# Side-chain swaps in an antibody Fv against a bromodomain-containing protein

The target is a bromodomain-containing protein from Chordata.

Target sequence: EQTPLQEALNQLIRQLQRKDPSAFFSFPVTDLVAPGYSSIIKRPMDFSTMKDKVKKECYKSLDELMVDFKIMCENAMIYNKPDTIYHKAARKLLHSGMKILSQVCIE

Starting Fv, numbered sequentially along each chain: VH: QVQLVQSGAEVKKPGASVKVSCKASGYTFLRSPIHWVRQAPGQGLEWMGRIFPGIAHTKYAPRLQDRVTMTRDTSTSTVYMELSSLRSEDTAVYYCARQPQGPEAYWGQGTTVTVSS VL: DVVMTQSPLSLPVTLGQPASISCKSSQSLEDDFGENELNWFQQRPGQSPRRLIYEASKRASGVPDRFSGSGSGTDFTLKISRVEAEDVGVYYCMQSFTVPWTFGQGTRLEIK

The two are predicted to dock like this:
Amino acid sequence: EQTPLQEALNQLIRQLQRKDPSAFFSFPVTDLVAPGYSSIIKRPMDFSTMKDKVKKECYKSLDELMVDFKIMCENAMIYNKPDTIYHKAARKLLHSGMKILSQVCIE
Amino acid sequence: QVQLVQSGAEVKKPGASVKVSCKASGYTFLRSPIHWVRQAPGQGLEWMGRIFPGIAHTKYAPRLQDRVTMTRDTSTSTVYMELSSLRSEDTAVYYCARQPQGPEAYWGQGTTVTVSS
Amino acid sequence: DVVMTQSPLSLPVTLGQPASISCKSSQSLEDDFGENELNWFQQRPGQSPRRLIYEASKRASGVPDRFSGSGSGTDFTLKISRVEAEDVGVYYCMQSFTVPWTFGQGTRLEIK
Repeated sequence: EQTPLQEALNQLIRQLQRKDPSAFFSFPVTDLVAPGYSSIIKRPMDFSTMKDKVKKECYKSLDELMVDFKIMCENAMIYNKPDTIYHKAARKLLHSGMKILSQVCIE
Repeated sequence: QVQLVQSGAEVKKPGASVKVSCKASGYTFLRSPIHWVRQAPGQGLEWMGRIFPGIAHTKYAPRLQDRVTMTRDTSTSTVYMELSSLRSEDTAVYYCARQPQGPEAYWGQGTTVTVSS
Repeated sequence: DVVMTQSPLSLPVTLGQPASISCKSSQSLEDDFGENELNWFQQRPGQSPRRLIYEASKRASGVPDRFSGSGSGTDFTLKISRVEAEDVGVYYCMQSFTVPWTFGQGTRLEIK
């Protein structure tokens, strides 16, 4: 049985993940997929890790999830050059996700 | 140099399945989605779907989603497109293409699949 | 699905003369950043498609500058400033704004 916060955070992740239709952000980035990734990115993040943190009650608020979401998108823009599919996907995901988060916060 | 080399032509009967391969070289296979596009004789192009080889994540055109399966083999840098319950209207040239990155775009040579009774 | 409509479908052109192909989409292809997810492809006889233009107006690698793209929103144009013999083939527009990606019907360019 989930707490009300866990339920809200899981629902929010589902909404955010619909804005990643290519599933680029569904699972952790490995050095096999992205050479040198672990040496460049200090705090990796992805949707599966966010879901696990909800399950373990690591988030105390929506704001804490929002921080991890922003880090996830910003990591991709740091690692990948601006003209790549991953950088562009991250930029779009960040934009769309922050619109969703602003609507949730107003309500 | 980037290359996508597809398997050879296939002739199939209605109701059978076909599995076309696309071997990638010259780039990091796991990082770029590969798309499948087909072209019936004398017709335009139809997007069938794509696979992201890094995690084997797929997205299919709704029209084909019940009949198409895309997989990959990381050890051979190869993606596969399998189309089941073949019909005569599935007769086409099937292309694989790496998802474009900026000015770069690469396509396989095409695989002709003929479905006849 | 986004419907892509090309005109003309057949385009006979005299060598050295300009050619223009129109592509219209059933919905806007412009994202929140002002970029239009519209591509142009060339398919020469017997060959795989080759991308000419991406983001409505940017030329792909190795594409001669006689090819140019323009337009935004729902209306897009491919222009060839001076048609050469090697330009014979079919030209397709394609939207990459949303899944499924969809193509126009094609415009067959021929030398008359």

Structures and outcomes alike are computed: a prediction, not an assay, settles each comparison.

Step 1. Versus the starting design, VL E55->Y is predicted to bind far worse. The glutamate, in CDR-L2, forms a salt bridge with target K88, whereas the tyrosine variant cannot be placed reliably on the target. Losing the charge pair is a plausible cause, though the bulk of the ring could also matter. The start remains the running best.

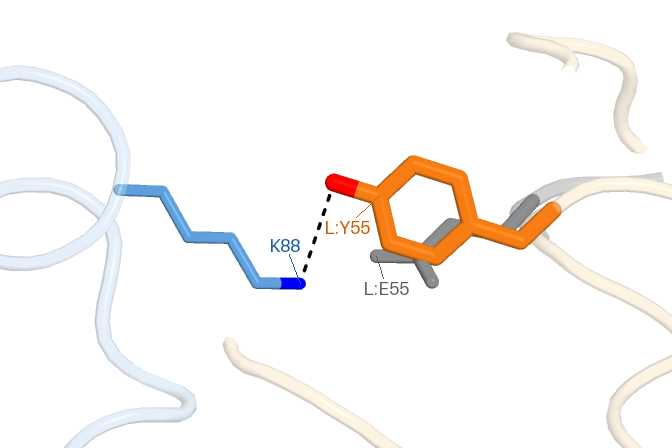
VL E55->Y beside target K88, with the old side chain in gray, the new one in orange and the target residue in blue. Dashes in these pictures mark polar contacts in a single prediction; the discussion ignores those that don't recur across predictions.

Step 2. Variant VH R31->Y has far lower predicted affinity than the running best. This CDR-H1 arginine lies against target V33 and Y86, hydrogen-bonds to target N80 and makes a backbone hydrogen bond to target Y86. With tyrosine, no dependable binding mode emerges. A rigid ring probably cannot reproduce the flexible reach and polar tip of arginine, and the swap is dropped.

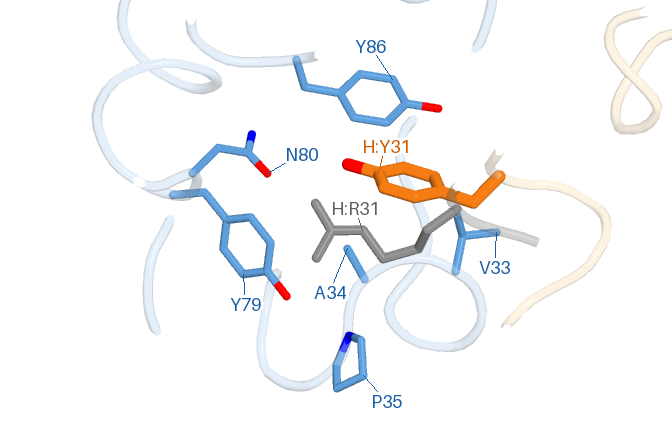
VH R31->Y among target V33, N80, Y86 and their neighbors.

Step 3. With VH P33->F, the binder is expected to hold the target far less tightly. The CDR-H1 proline rests against target F24 and I85, while the phenylalanine variant has no trustworthy modelled arrangement. Hydrophobic neighbors do not guarantee room for a larger hydrophobic residue, and proline may also help shape the loop. Proline stays.

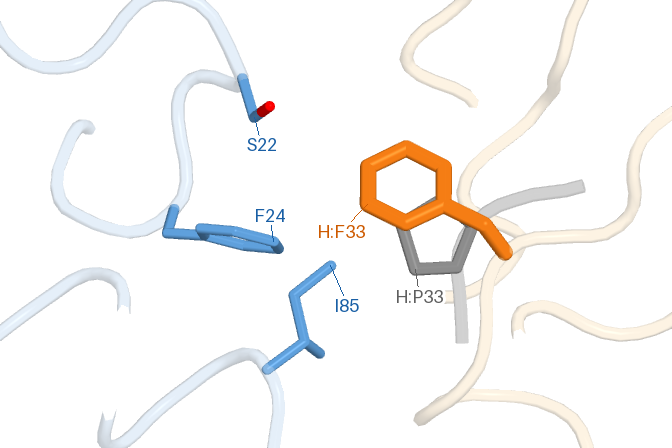
VH P33->F with target S22, F24 and I85.

Step 4. Versus the running best, VH S32->F is predicted to bind far better. The CDR-H1 serine only grazes target Y86, but phenylalanine packs against target I85. VH Q101 also gains contact with target T84 and a hydrogen bond to the backbone of target I85. In exchange, VH P33 leaves target I85, and VH G102 loses its backbone hydrogen bond with target D83. Covering the isoleucine with a nonpolar ring, together with the new CDR-H3 contacts, seems to outweigh these losses. This variant becomes the running best.

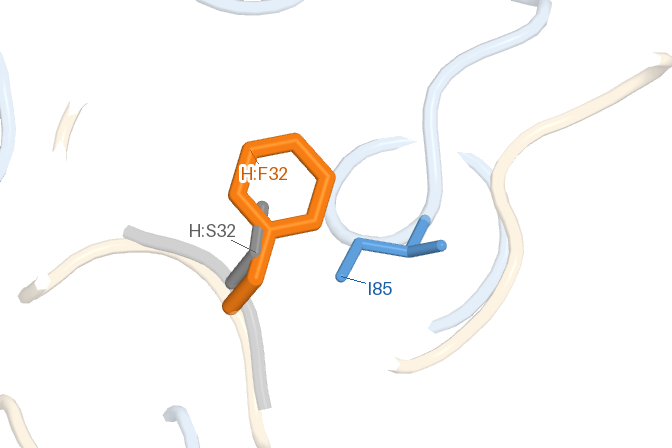
VH S32->F next to target I85.

Step 5. Variant VL D32->W shows far lower computed affinity than the running best. The CDR-L1 aspartate touches and hydrogen-bonds to target H95 and forms a salt bridge with target K99. Tryptophan lies against target K92 and H95 but makes neither polar link. Nearby, VL F33 loses contact with target H95, and VL E35 loses its salt bridge to target R91. Extra surface appears to be a poor trade for charge pairing on this basic helix, so aspartate is kept.

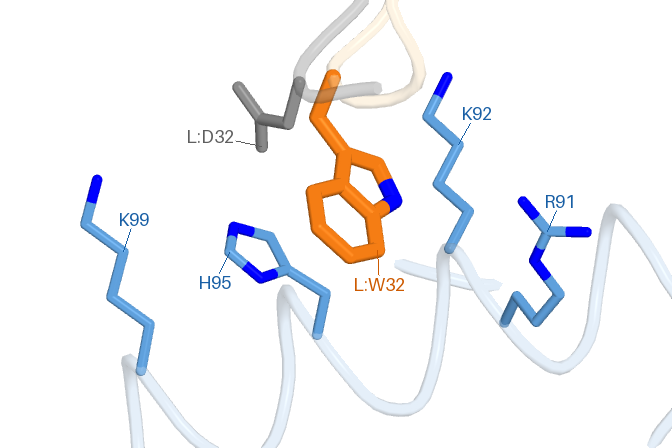
VL D32->W with target R91, K92, H95 and K99.

Step 6. With VL F33->Y, the binder is expected to bind less tightly than the running best. Either ring at this CDR-L1 position sits against target R91, K92 and H95, and tyrosine adds a hydrogen bond to the backbone of target R91. However, a salt bridge between VL E35 and target K88 disappears. The new bond may not repay that loss and the cost of stripping water from the hydroxyl. The swap is set aside.

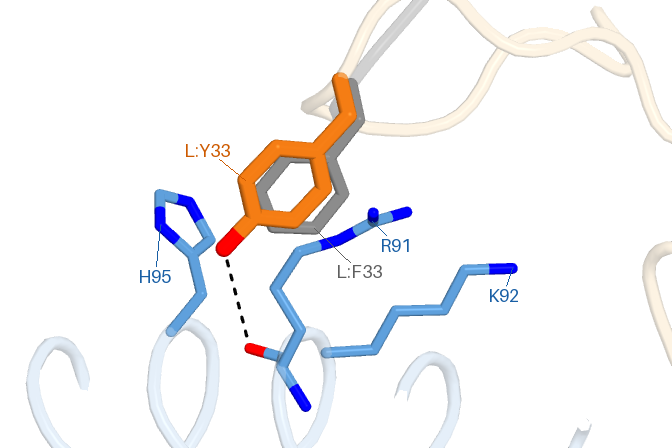
VL F33->Y against target R91, K92 and H95.

Step 7. Versus the running best, VL F33->E binds worse in the prediction. Glutamate still touches target R91, K92 and H95 and adds a salt bridge to that arginine, while VL D32 loses its hydrogen bond to target H95. Together with the tyrosine result, this suggests that the position prefers a plain nonpolar ring, even among basic residues. Phenylalanine is retained.

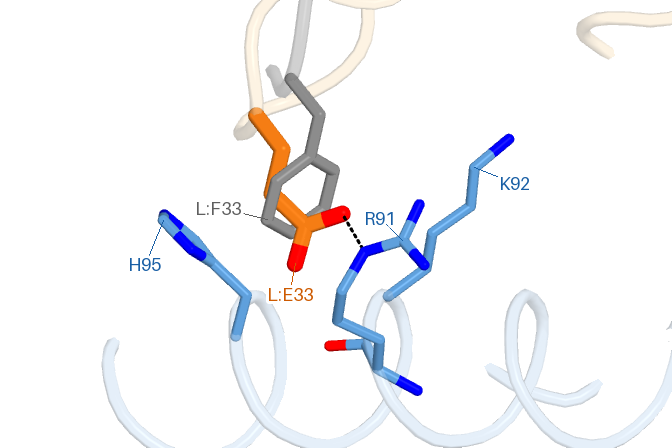
VL F33->E against target R91, K92 and H95.

Step 8. Variant VL D31->Y has lower predicted affinity than the running best. There, the CDR-L1 aspartate makes only glancing contact with target K92. Tyrosine packs against this lysine, and VL E35 gains a salt bridge to it. But VL F33 loses contact with target K92 and H95, and VL D32 loses its salt bridge to target K99. The larger residue seems to gain its contact at its neighbors' expense, and it is not carried forward.

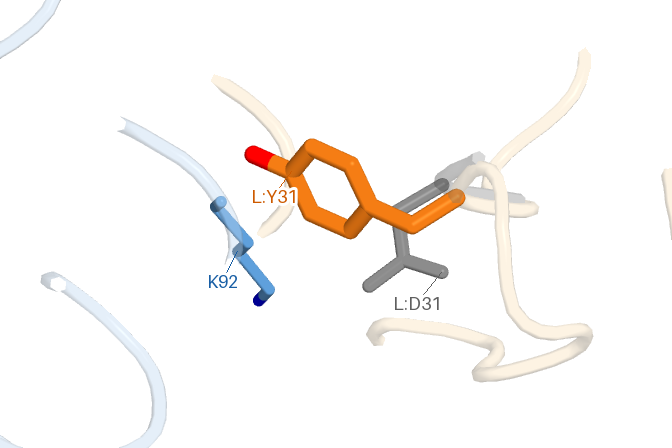
VL D31->Y beside target K92.

Step 9. With VH Q101->K, the binder is expected to grip the target far more weakly. The CDR-H3 glutamine fits against target T84 and I85 and hydrogen-bonds to the backbone of the latter. The lysine variant yields no reliable complex, so its contacts are unknown. One possible reason is that the backbone needs a hydrogen-bond acceptor, which the lysine side chain lacks. The running best is unchanged.

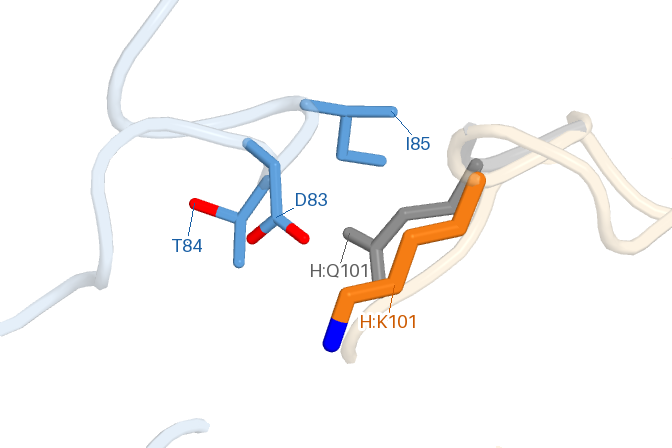
VH Q101->K, laid onto the earlier design's pose, with target D83, T84 and I85.

Step 10. Versus the running best, VH G54->Y is predicted to bind better. The CDR-H2 glycine has no lasting contact with the target, whereas tyrosine reaches target V33 and hydrogen-bonds to the backbone of target P28. Elsewhere, VH T28 meets target V33, VH G102 regains its backbone hydrogen bond with target D83, and framework residue VL Y54 hydrogen-bonds to the same aspartate. Tyrosine likely suits a target loop that offers both a nonpolar side chain and an accessible backbone. The swap joins VH S32->F in the running best.

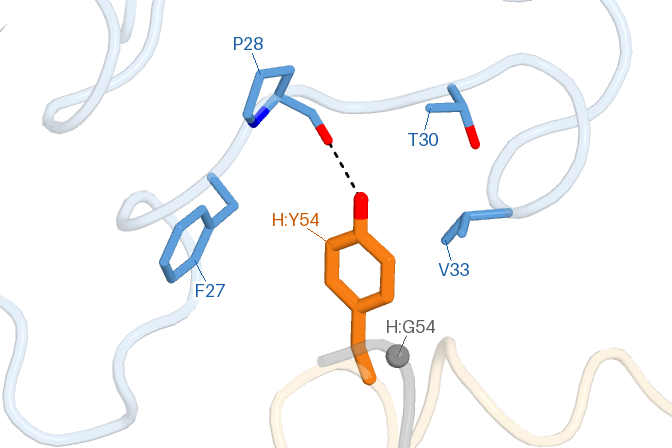
VH G54->Y with target F27, P28, T30 and V33.

Step 11. Variant VH Q101->I has far lower modelled affinity than the running best. Isoleucine keeps the contact with target T84 but loses both the packing against target I85 and the hydrogen bond to its backbone. Like lysine, it has no side-chain acceptor, which supports the idea that this bond matters. The swap is dropped.

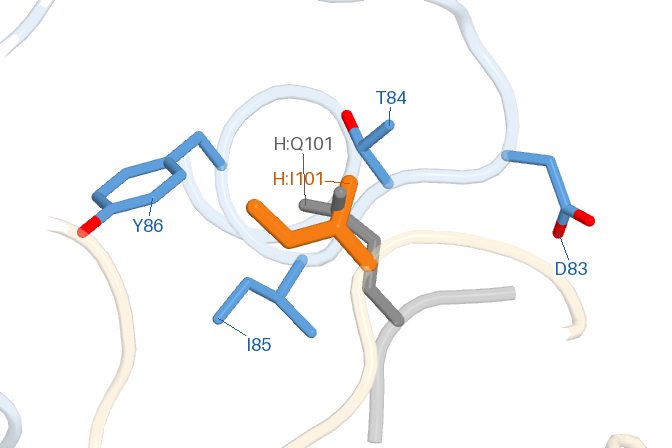
VH Q101->I with target D83, T84, I85 and Y86.

Step 12. With VL D32->E, the binder is expected to bind about as before. In the current running best the aspartate simply rests against target H95, and glutamate does likewise. VH R50 gains a hydrogen bond to target S22 and VL D31 gains contact with target K92, with no clear net benefit. Either acid seems acceptable where tryptophan is not. The running best keeps aspartate.

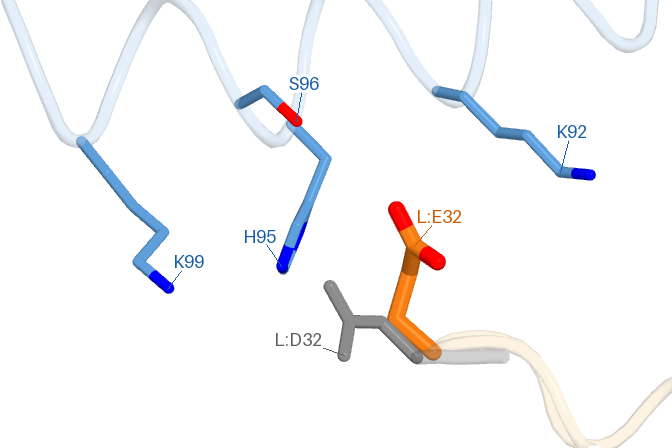
VL D32->E with target K92, H95, S96 and K99.

Step 13. Versus the running best, VL E35->D is predicted to bind about equally well. The CDR-L1 glutamate forms salt bridges with target K88 and R91, while the shorter aspartate reaches only the arginine. The second bridge may be dispensable because VL E55 also pairs with target K88. Glutamate stays.

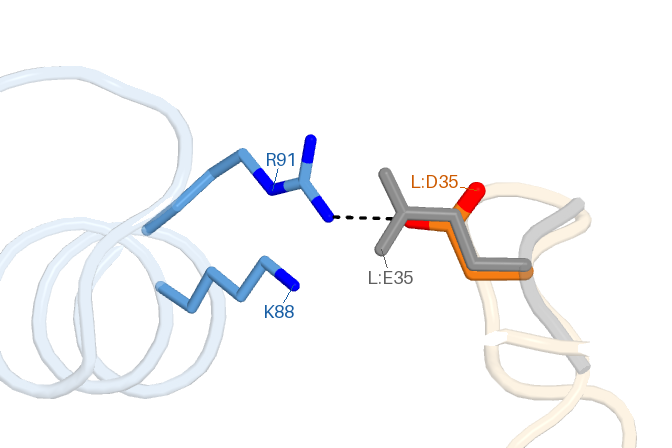
VL E35->D with target K88 and R91.

Step 14. Variant VH Q99->L has far lower computed affinity than the running best. The CDR-H3 glutamine touches target I85, but leucine makes no consistent contact. The loss spreads along the loop: VH Q101 gives up its contact with target T84 and its hydrogen bond to the backbone of target I85, and VH G102 loses its backbone bond with target D83. A new contact between VH L30 and target L32 does not compensate. The glutamine may help hold CDR-H3 in position, and it is retained.

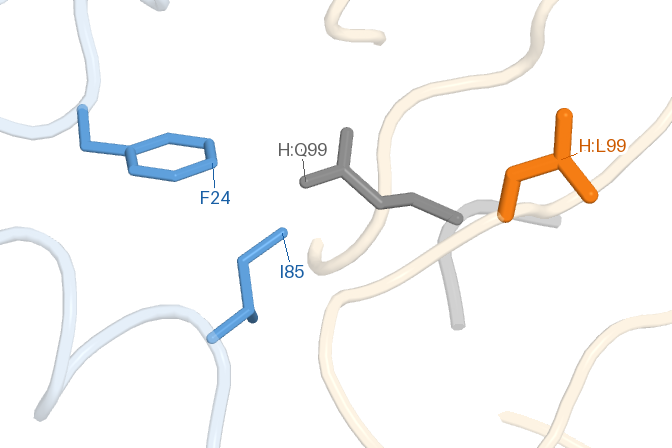
VH Q99->L near target F24 and I85.

Step 15. With VH Q101->D, the binder is expected to bind more tightly than the running best. Aspartate preserves the contacts with target T84 and I85 and the hydrogen bond to the latter's backbone, while VH F32 gains packing against target Y86. An oxygen acceptor is what glutamine and aspartate share and what lysine and isoleucine side chains lack. The position's own contacts do not explain the advantage over glutamine, though a shorter side chain may let neighboring residues settle closer. The swap is carried forward.

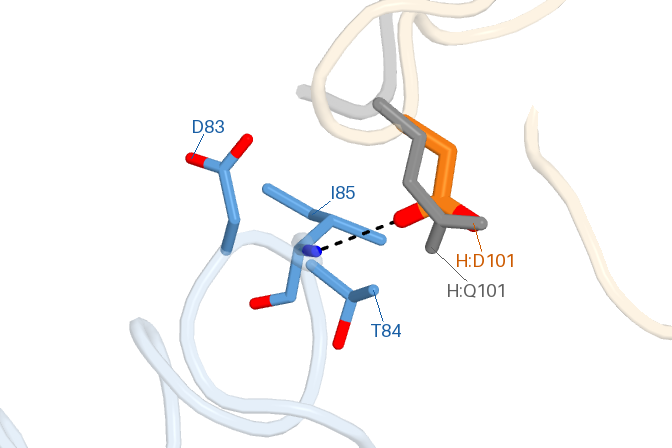
VH Q101->D with target D83, T84 and I85.

The best design overall is VH S32->F + VH G54->Y + VH Q101->D, with VL unchanged. It is predicted to bind far better than the start, and its interface is modelled with confidence.

Final sequence: VH: QVQLVQSGAEVKKPGASVKVSCKASGYTFLRFPIHWVRQAPGQGLEWMGRIFPYIAHTKYAPRLQDRVTMTRDTSTSTVYMELSSLRSEDTAVYYCARQPDGPEAYWGQGTTVTVSS VL: DVVMTQSPLSLPVTLGQPASISCKSSQSLEDDFGENELNWFQQRPGQSPRRLIYEASKRASGVPDRFSGSGSGTDFTLKISRVEAEDVGVYYCMQSFTVPWTFGQGTRLEIK

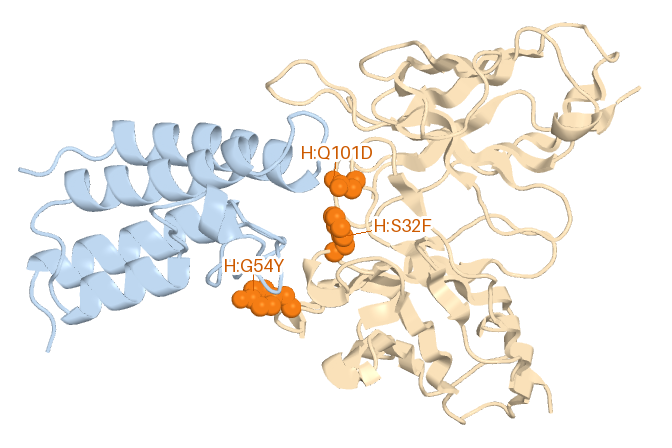
The whole final complex, with the target in pale blue, the binder in pale orange and the side chains that differ from the start as orange spheres.

On the VH side, the predictions favor aromatic packing combined with hydrogen bonds to the target's backbone. VH F32 covers target I85 and Y86, and VH Y54 engages target P28 and V33. VH position 101 appears to need a hydrogen-bond acceptor for the backbone of target I85, with aspartate the best of those tried. VH R31, P33 and Q99 are worth preserving, although each was compared with only one substitute.

On the VL side, the predictions favor acidic residues facing the basic helix that carries target K88, R91 and K92. VL D31, E35, E37 and E55 supply the salt bridges, VL D32 rests against target H95, and VL F33 provides a nonpolar ring. Either acid serves at VL positions 32 and 35. The swaps to avoid are aromatics in place of the acids at VL 31, 32 and 55, added polarity at VL 33, aromatics at VH 31 and 33, leucine at VH 99, and lysine or isoleucine at VH 101.